Substitutions in a minibinder against a Brevibacillus helix-turn-helix protein

The target was a sigma factor-like helix-turn-helix DNA-binding protein from Brevibacillus, possibly one domain of it: MLIDLASAIKAARLTPRQREALRLYYVEDLTLEDVGARMGLASGRKRASRLVITGLNRIAAVFARWNYGEVTKAQQWADATKTEEESR

The starting binder was a helical protein of 94 residues: MASNRRLRDELLEVYRAVERLIERKKNGKEISPEEIVEPIAKLGALAAILYLFEKEKPDIDVSDLLELYSKIQEAFYKLFFGDNGYDEYEKFIA

This is the structural model for those sequences.
């Protein structure tokens, strides 16, 4: 099953705060302390870290979910090919 | 300002994670689907971040990031099918 990036981003349903934290962290390469400061977050670095991690994990979860079947199919194919070529 | 160093560093970490899985397989260790899906998911998330913020990414680092992305894809083919995997399965990437 082919999945494009736009569909995955839509499915991730990033909050506005997650989106902004990801932009500051990955595009502007700010430290997490600076992300927290730029966004005016209480507990600065810790809150910024949570926003970045949860935002990233939301996108990653979409890819994990949509690709799990393809991974298992690829493993089964490789195992079957290997078994046919290798007797015990 | 910044040079997309963080995106590059995290893509390198994905590459290293896949290389470690290849080494485990060469040593006869079993690898669960979840262990393979994890770096795939991370790769997809990083690629999605690039896509989402395309207007703001530095010009120079984009070509390095695309080259690294390609190396990671090649590593996944090697993980599944050994050194010959480059020729056989490109479906894995969808």
């Amino acid at each position: 099953m082919l999945i494009d990036l736009a569909s995955a981003i839509k499915a991730a349903r990033l909050t506005p705060r997650q989106r902004e934290a990801l932009r500051l962290y990955y595009v502007e390469d700010l430290t997490l302390e600076d992300v927290g400061a730029r966004m005016g977050l209480a507990s600065g670095r810790k809150r910024a870290s949570r926003l970045v991690i949860t935002g990233l994990n939301r996108i990653a979860a979409v890819f994990a979910r949509w690709n799990y079947g393809e991974v298992t199919k690829a493993q089964q194919w490789a195992d079957a090919t290997k078994t046919e070529e290798e007797s015990r | 300002m910044a040079s997309n160093r963080r995106l590059r560093d995290e893509l390198l970490e994905v590459y290293r994670a896949v290389e470690r899985l290849i080494e485990r397989k060469k040593n006869g260790k079993e690898i669960s689907p979840e262990e393979i899906v994890e770096p795939i998911a991370k790769l997809g998330a990083l690629a999605a971040i690039l896509y989402l913020f395309e207007k703001e990414k530095p010009d120079i680092d984009v070509s390095d990031l695309l080259e690294l992305y390609s190396k990671i894809q090649e590593a996944f083919y090697k993980l599944f099918f050994g050194d010959n995997g480059y020729d056989e399965y490109e479906k894995f990437i969808a």

The site was largely helical. The binder's second helix lay along a mostly nonpolar surface that included target L5, I9, Y26, L56, I59, A60, A64 and Y68. Its N-terminal end met target Y25, Y26 and the loop at D29, while its third and fourth helices reached target A74 and its surroundings. All structures and effects on binding described here were computed, not measured. Each design was made from the running best, initially the starting binder, and substituted positions always refer to the binder.

1. The first design changed I to M at position 36 and I to Y at position 49, both in the second helix. I36 had rested on target V71 and Q75, and I49 on target Y26. Against the running best, the pair likely lost on binding by a wide margin, and it was dropped. M36 kept only Q75. Y49 added target L22 and I59, but binder Y51 and L52 came away from target I9. The bulky ring may have made room for itself by shifting the helix.

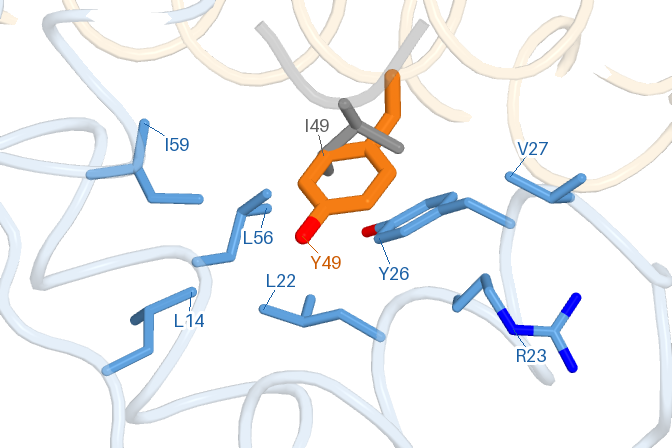
I to Y at position 49 near target L22, Y26 and I59, with the old side chain in gray, the new one in orange and target residues in blue. The close-ups each come from a single predicted structure, whose polar contacts are dashed; the text counts only contacts that most of the models share.

2. Next came F to W at position 53 and A to E at position 94. F53, in the second helix, had lain against target R19, L22, R23 and V27, while the C-terminal A94 had no lasting contact. As a result of these substitutions, predicted affinity decreased, and neither was kept. W53 lost R19, and E94 stayed off the target. The larger indole may have fitted this patch less well.

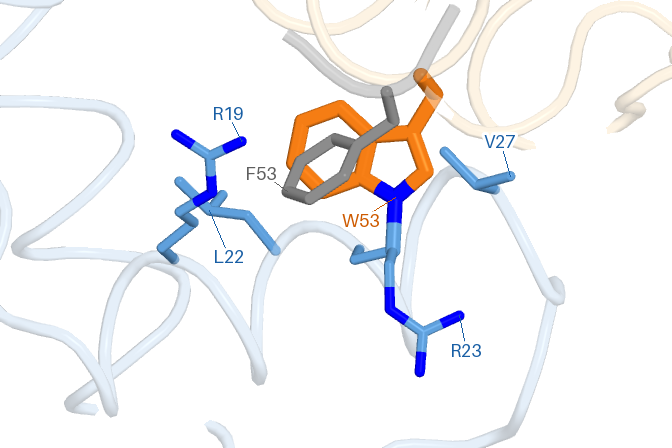
F to W at position 53, with target R19, L22, R23 and V27.

3. This design combined I to V at position 49 with E to Q at position 56. I49 had touched target Y26, and E56, further along the same helix, had formed a salt bridge with target R23. The variant seemed, in the model, to bind about as strongly as the running best, which stayed in place. V49 still reached Y26, Q56 leaned on R23 without the charge pairing, and binder A48 gained target I59. The salt bridge may have mattered little, or the added packing may have offset its loss.

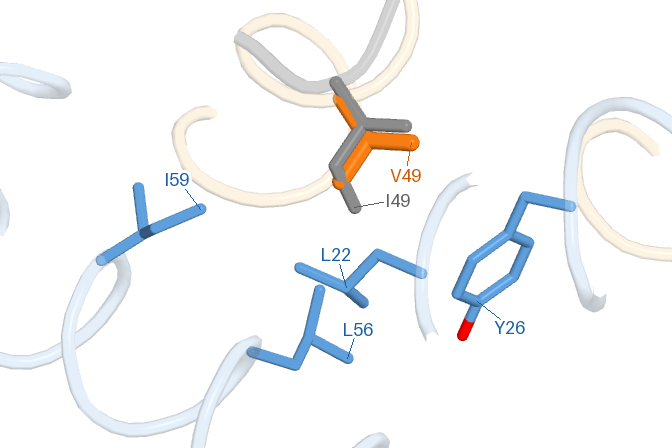
I to V at position 49, with target L22, Y26, L56 and I59.

4. The second helix received A to F at position 45 and A to E at position 47. A45 had nestled against target L56, I59 and A60, and A47 against target L5. The predicted verdict was strongly destabilizing for binding, and the pair was discarded. No reliable bound arrangement emerged. Either a large ring in a tight space or a charge beside a leucine could have disrupted the fit.

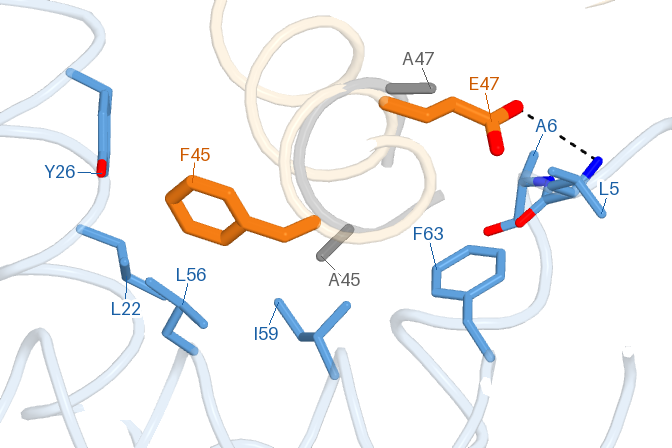
A to F at position 45 and A to E at position 47, with target L5, L56, I59 and F63.

5. The substitutions here were K to F at position 42 and F to L at position 92. K42, in the second helix, had touched target L56, and F92, in the fourth, target A74. Compared with the running best, predicted binding came out worse, so neither was retained. F42 still met L56, while L92 touched target W77 instead of A74. Losing the broad ring at 92 may have cost packing, though position 42 could also have been responsible.

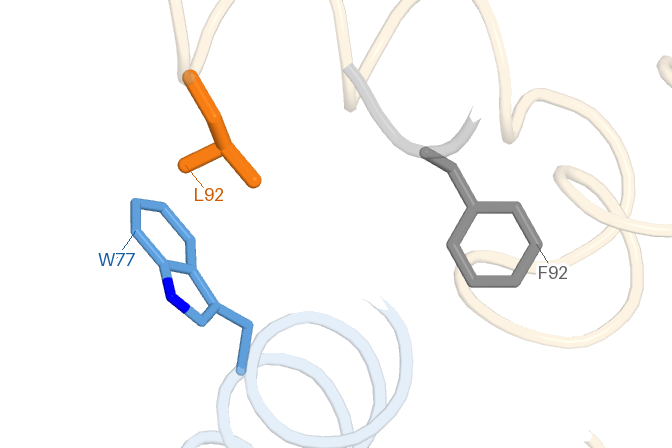
F to L at position 92 beside target W77, with the old binder laid onto the new pose.

6. This design paired R to T at position 6 with V to I at position 37. R6, in the first helix, had hydrogen-bonded to target Y25, D29 and L30 and lain against target Y26. V37, in the second, had contacted target A64, Y68 and V71. Against the running best, the pair likely tied on binding and was not adopted. T6 kept Y25 and Y26 close and hydrogen-bonded to D29, while I37 added target N67. Arginine's wider network appeared replaceable, unless the isoleucine compensated for it.

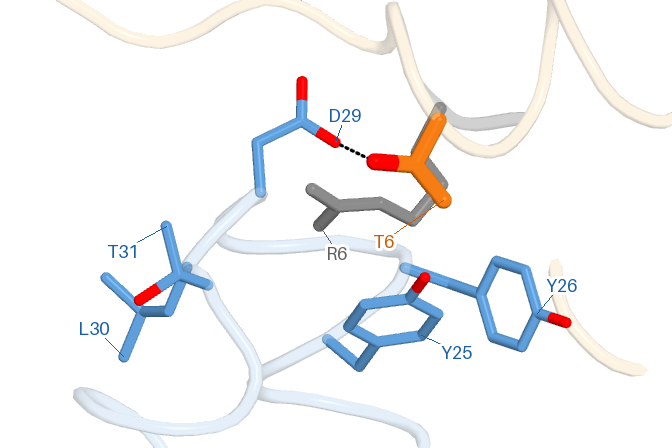
R to T at position 6, with target Y25, Y26, D29 and L30.

7. The next changes were A to T at position 41 and Y to L at position 51, both in the second helix. A41 had faced target A60 and A64, and Y51 had covered target L5, A6 and I9. With these substitutions, predicted affinity fell sharply, and both were rejected. T41 added target F63, L51 retained only L5, and binder I31, P33 and I36 lost contacts around target T72 and Q75. A branched side chain may have pried the helices apart, while leucine covered less surface than tyrosine.

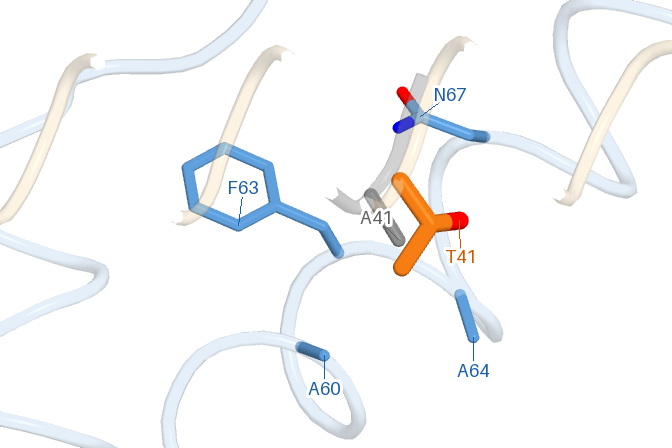
A to T at position 41, with target A60, F63, A64 and N67.

8. Methionine entered twice, as A to M at position 41 and E to M at position 56. A41 had sat against target A60 and A64, and E56 had paired with target R23. This variant was predicted to bind much less strongly than the running best and was set aside. The complex could not be modelled with confidence. Since design 3 had tolerated losing the salt bridge, crowding at 41 was the likelier cause.

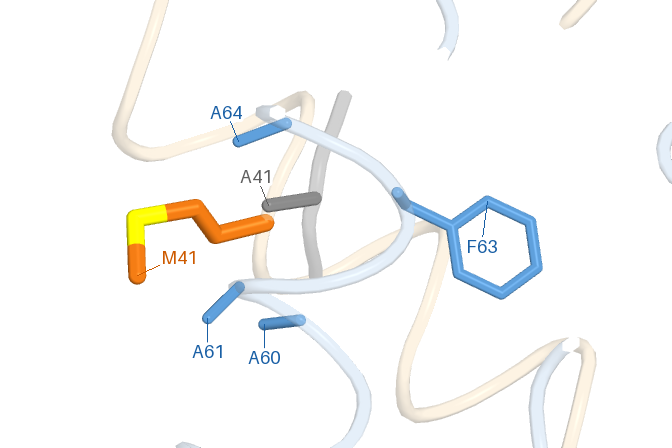
A to M at position 41, with target A60, A61, F63 and A64.

9. This design made A to T at position 41 and A to S at position 45. These alanines, one helical turn apart, had together contacted target L56, I59, A60 and A64. The computed verdict was severely destabilizing for binding, and the alanines stayed. The prediction settled on no dependable placement. Even modest additions may have been too much here, especially hydroxyl groups, which are costly to bury without hydrogen-bond partners.

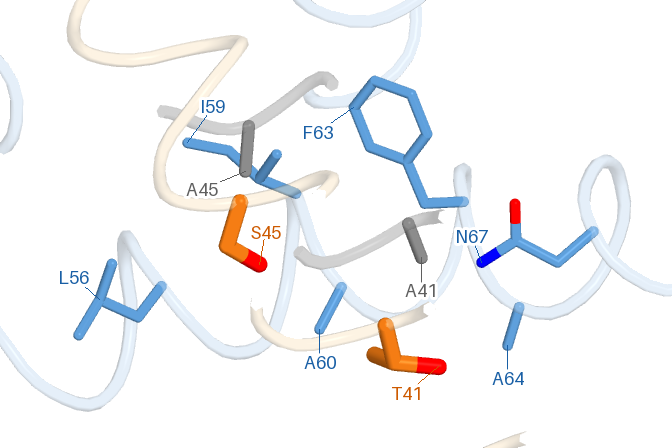
A to S at position 45 and A to T at position 41, with target L56, I59, A60 and A64.

10. The first helix received R to F at position 5 and E to Y at position 10. R5 had hydrogen-bonded through its backbone to target D29, and E10 had both touched and hydrogen-bonded to target Y26. Relative to the running best, modelled binding was worse, and the pair was dropped. F5 merely rested on D29. Y10 left Y26 for target L56, which lost contact with binder K42 and A45. The rings apparently traded useful polar bonds for packing that displaced existing contacts.

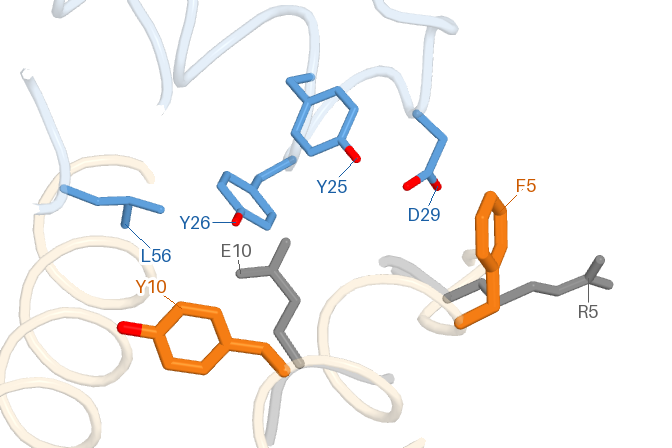
E to Y at position 10 and R to F at position 5, with target Y25, Y26, D29 and L56.

11. Here the changes were P to H at position 33 and A to N at position 94. P33, early in the second helix, had touched target Y68 and T72, while A94 had no stable partner. Against the running best, the pair likely lost on binding and was not kept. N94 found no partner either. H33 added target V71, but binder I31 and I36 lost target Q75, and binder E34 stopped packing against Y68. Histidine may have lifted this end of the helix.

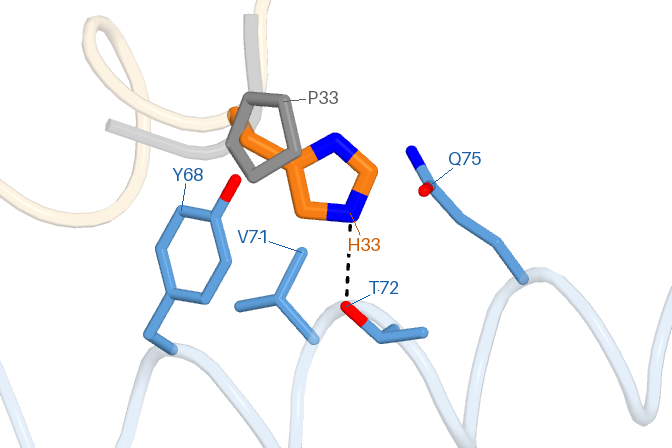
P to H at position 33, with target Y68, V71, T72 and Q75.

12. This design combined A to R at position 45 with F to Y at position 92. A45 had fitted against target L56, I59 and A60, and F92 against target A74. As a result, predicted affinity dropped steeply, and the design was discarded. No trustworthy complex was obtained. A long, charged arginine in that close, nonpolar space seemed a likelier cause than the hydroxyl added at 92.

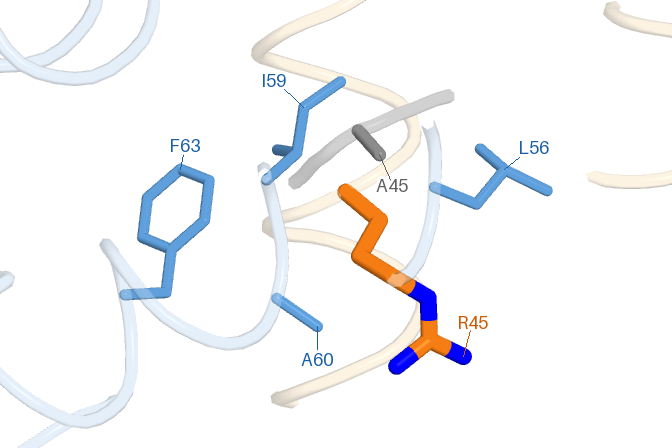
A to R at position 45, with target L56, I59, A60 and F63.

13. Next were R to K at position 6 and F to L at position 80. R6 had engaged target Y25, Y26, D29 and L30, while F80, in the third helix, had contacted target V71, A74 and Q75. This variant appeared in the model to bind more strongly, and it became the running best. K6 formed a salt bridge with D29 and kept hydrogen bonds to the backbone of Y25 and L30. L80 touched only A74, but binder A48, I49 and F81 gained target I59, L22 and A74, respectively. The charge pairing, a closer fit allowed by leucine, or both could have helped.

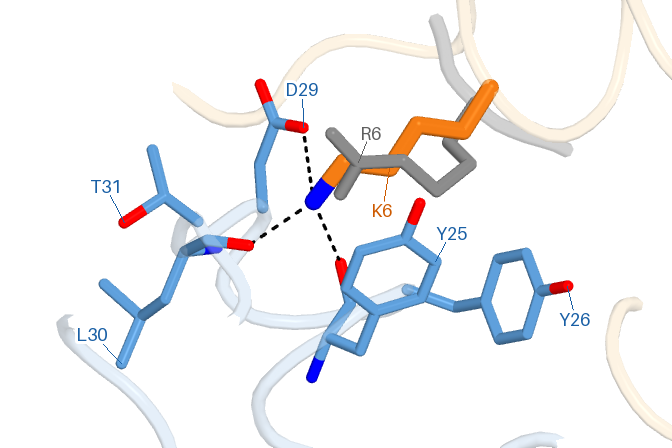
R to K at position 6, with target Y25, Y26, D29 and L30.

14. The following design made A to S at position 2 and E to K at position 88. A2, near the N-terminus, had grazed target D29, and E88, in the fourth helix, had only brushed target W77 and T81. The predicted verdict was stabilizing for binding, and both substitutions joined the running best. S2 made no lasting contact, whereas K88 lay against W77 and formed a salt bridge with target E85. Binder N4 also gained a hydrogen bond to the backbone of target Y26. Reversing the charge near E85 plausibly helped, although it was not tested alone.

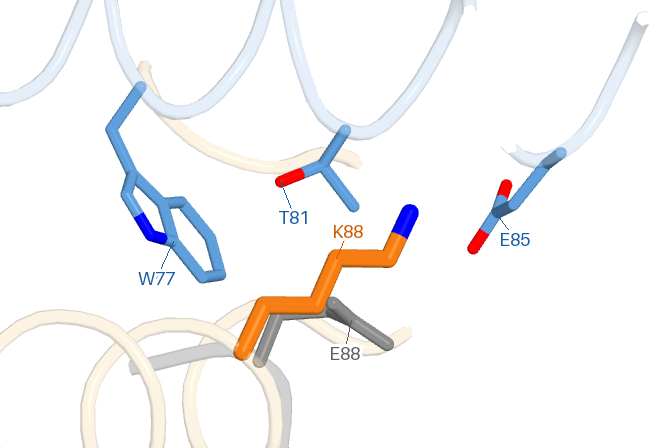
E to K at position 88, with target W77, T81 and E85.

15. This design carried S to V at position 32 and A to F at position 45. S32, in the loop before the second helix, had just reached target Q75, and A45 had contacted target L56, I59 and A60. Compared with the running best, predicted binding was far worse, and neither was kept. V32 had no regular partner, F45 lost A60, and binder E56 lost target V27. As in the earlier designs at 45, anything beyond a methyl group seemed to fit poorly.

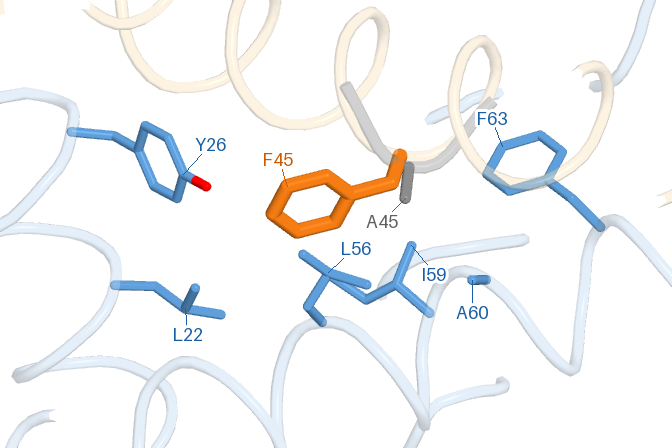
A to F at position 45, with target Y26, L56, I59 and A60.

16. The substitutions were K to R at position 6 and I to V at position 93. K6 had paired with target D29 and engaged target Y25, Y26 and L30, while I93, in the fourth helix, had no consistent contact. Against the running best, the pair likely lost on binding and was dropped. V93 stayed off the target, and R6 bonded to the backbone of D29 without a salt bridge. Binder I49 lost target L22 and L56, although binder F53 gained target R19, L22 and R23. The missing charge pair offered a plausible explanation.

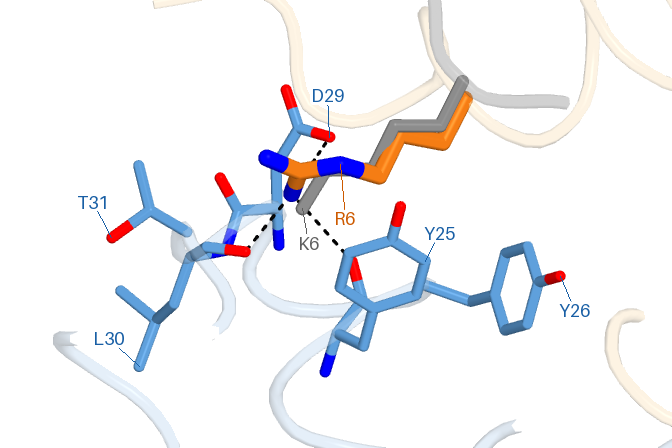
K to R at position 6, with target Y25, Y26, D29 and L30.

17. The third helix received Y to M at position 69 and F to V at position 81. Y69 had no persistent target contact, and F81 had spread across target A74, W77 and A78. With these substitutions, predicted affinity decreased, so the running best stood. M69 remained off the interface, V81 reached only W77, and binder K91 lost W77. Valine was probably too short to cover the same surface.

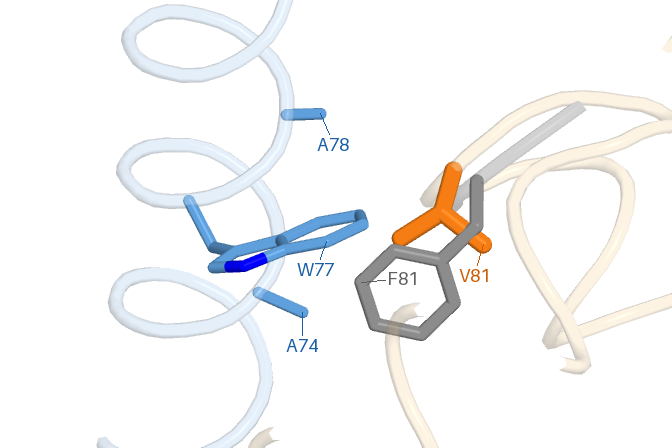
F to V at position 81, with target A74, W77 and A78.

18. This design changed P to A at position 33 and I to L at position 40. In the second helix, P33 had met target Y68 and T72, and I40 target N67. The variant was predicted to bind about as strongly as the running best and did not replace it. A33 kept Y68 but lost T72, L40 kept N67, and binder N4 lost its bond to target Y26. Unlike histidine, a small residue at 33 seemed to be tolerated.

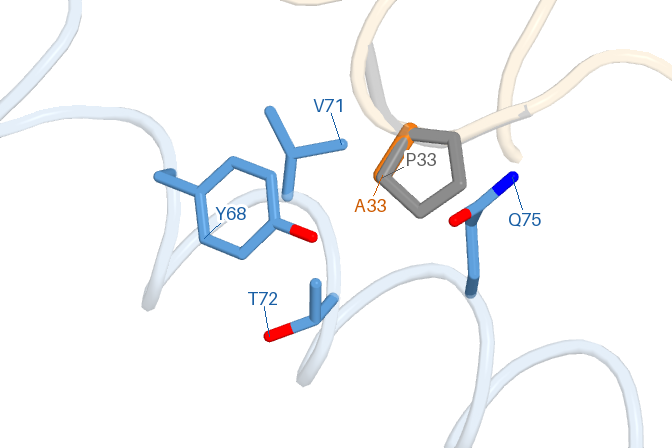
P to A at position 33, with target Y68, V71, T72 and Q75.

19. Here K to R at position 6 was paired with F to Y at position 92. K6 had held the salt bridge to target D29, and F92 now lay against target E70, K73, A74 and W77. The computed verdict was destabilizing for binding, and the pair was not adopted. Y92 kept its packing and added a hydrogen bond to E70. R6 again formed no salt bridge, and binder I49 again lost target L22 and L56. The repeated pattern pointed toward lysine at 6, though neither reversal was tested alone.

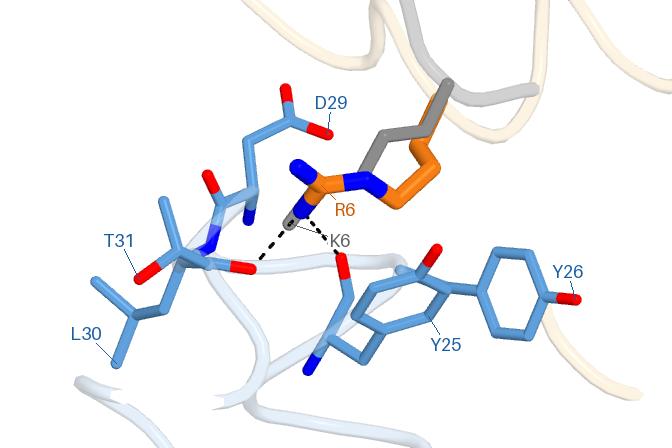
K to R at position 6, with target Y25, Y26, D29 and L30.

The best design overall was design 14, which had a confidently modelled interface and was predicted to bind better than the start. It carried A to S at position 2, R to K at position 6, F to L at position 80 and E to K at position 88.

Its sequence was: MSSNRKLRDELLEVYRAVERLIERKKNGKEISPEEIVEPIAKLGALAAILYLFEKEKPDIDVSDLLELYSKIQEAFYKLLFGDNGYDKYEKFIA

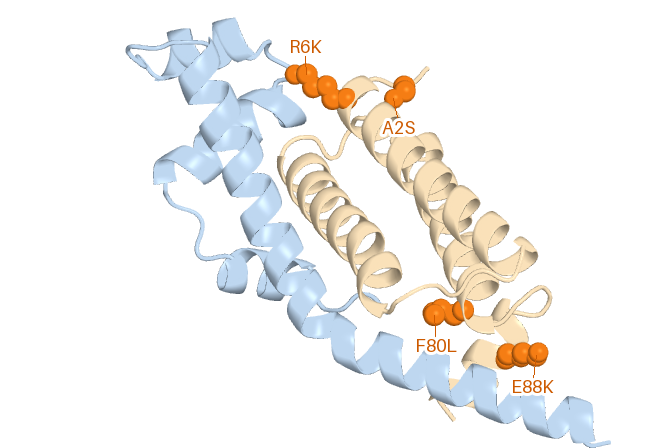
The whole final complex, with the target in pale blue, the binder in pale orange and the side chains that differ from the start as orange spheres.

For this target, the predictions favored a closely seated second helix, with alanine at binder positions 41 and 45 facing target L56, I59, A60 and A64. Every design with a larger or more polar residue at either position fared far worse. Around that core, they favored compact residues at binder positions 33, 37 and 49, with Y51 covering target L5, A6 and I9, and phenylalanine over tryptophan at 53. Near target A74 and W77, they favored keeping the rings of binder F81 and F92, while leucine sufficed at 80.

At the edges, the predictions favored lysines at binder positions 6 and 88, opposite target D29 and E85, and keeping binder E10 bonded to target Y26. Since all substitutions came in pairs, these individual preferences remained inferences. The main thing to avoid was added bulk along the second helix, where a side chain could gain contacts of its own while other binder residues lost theirs.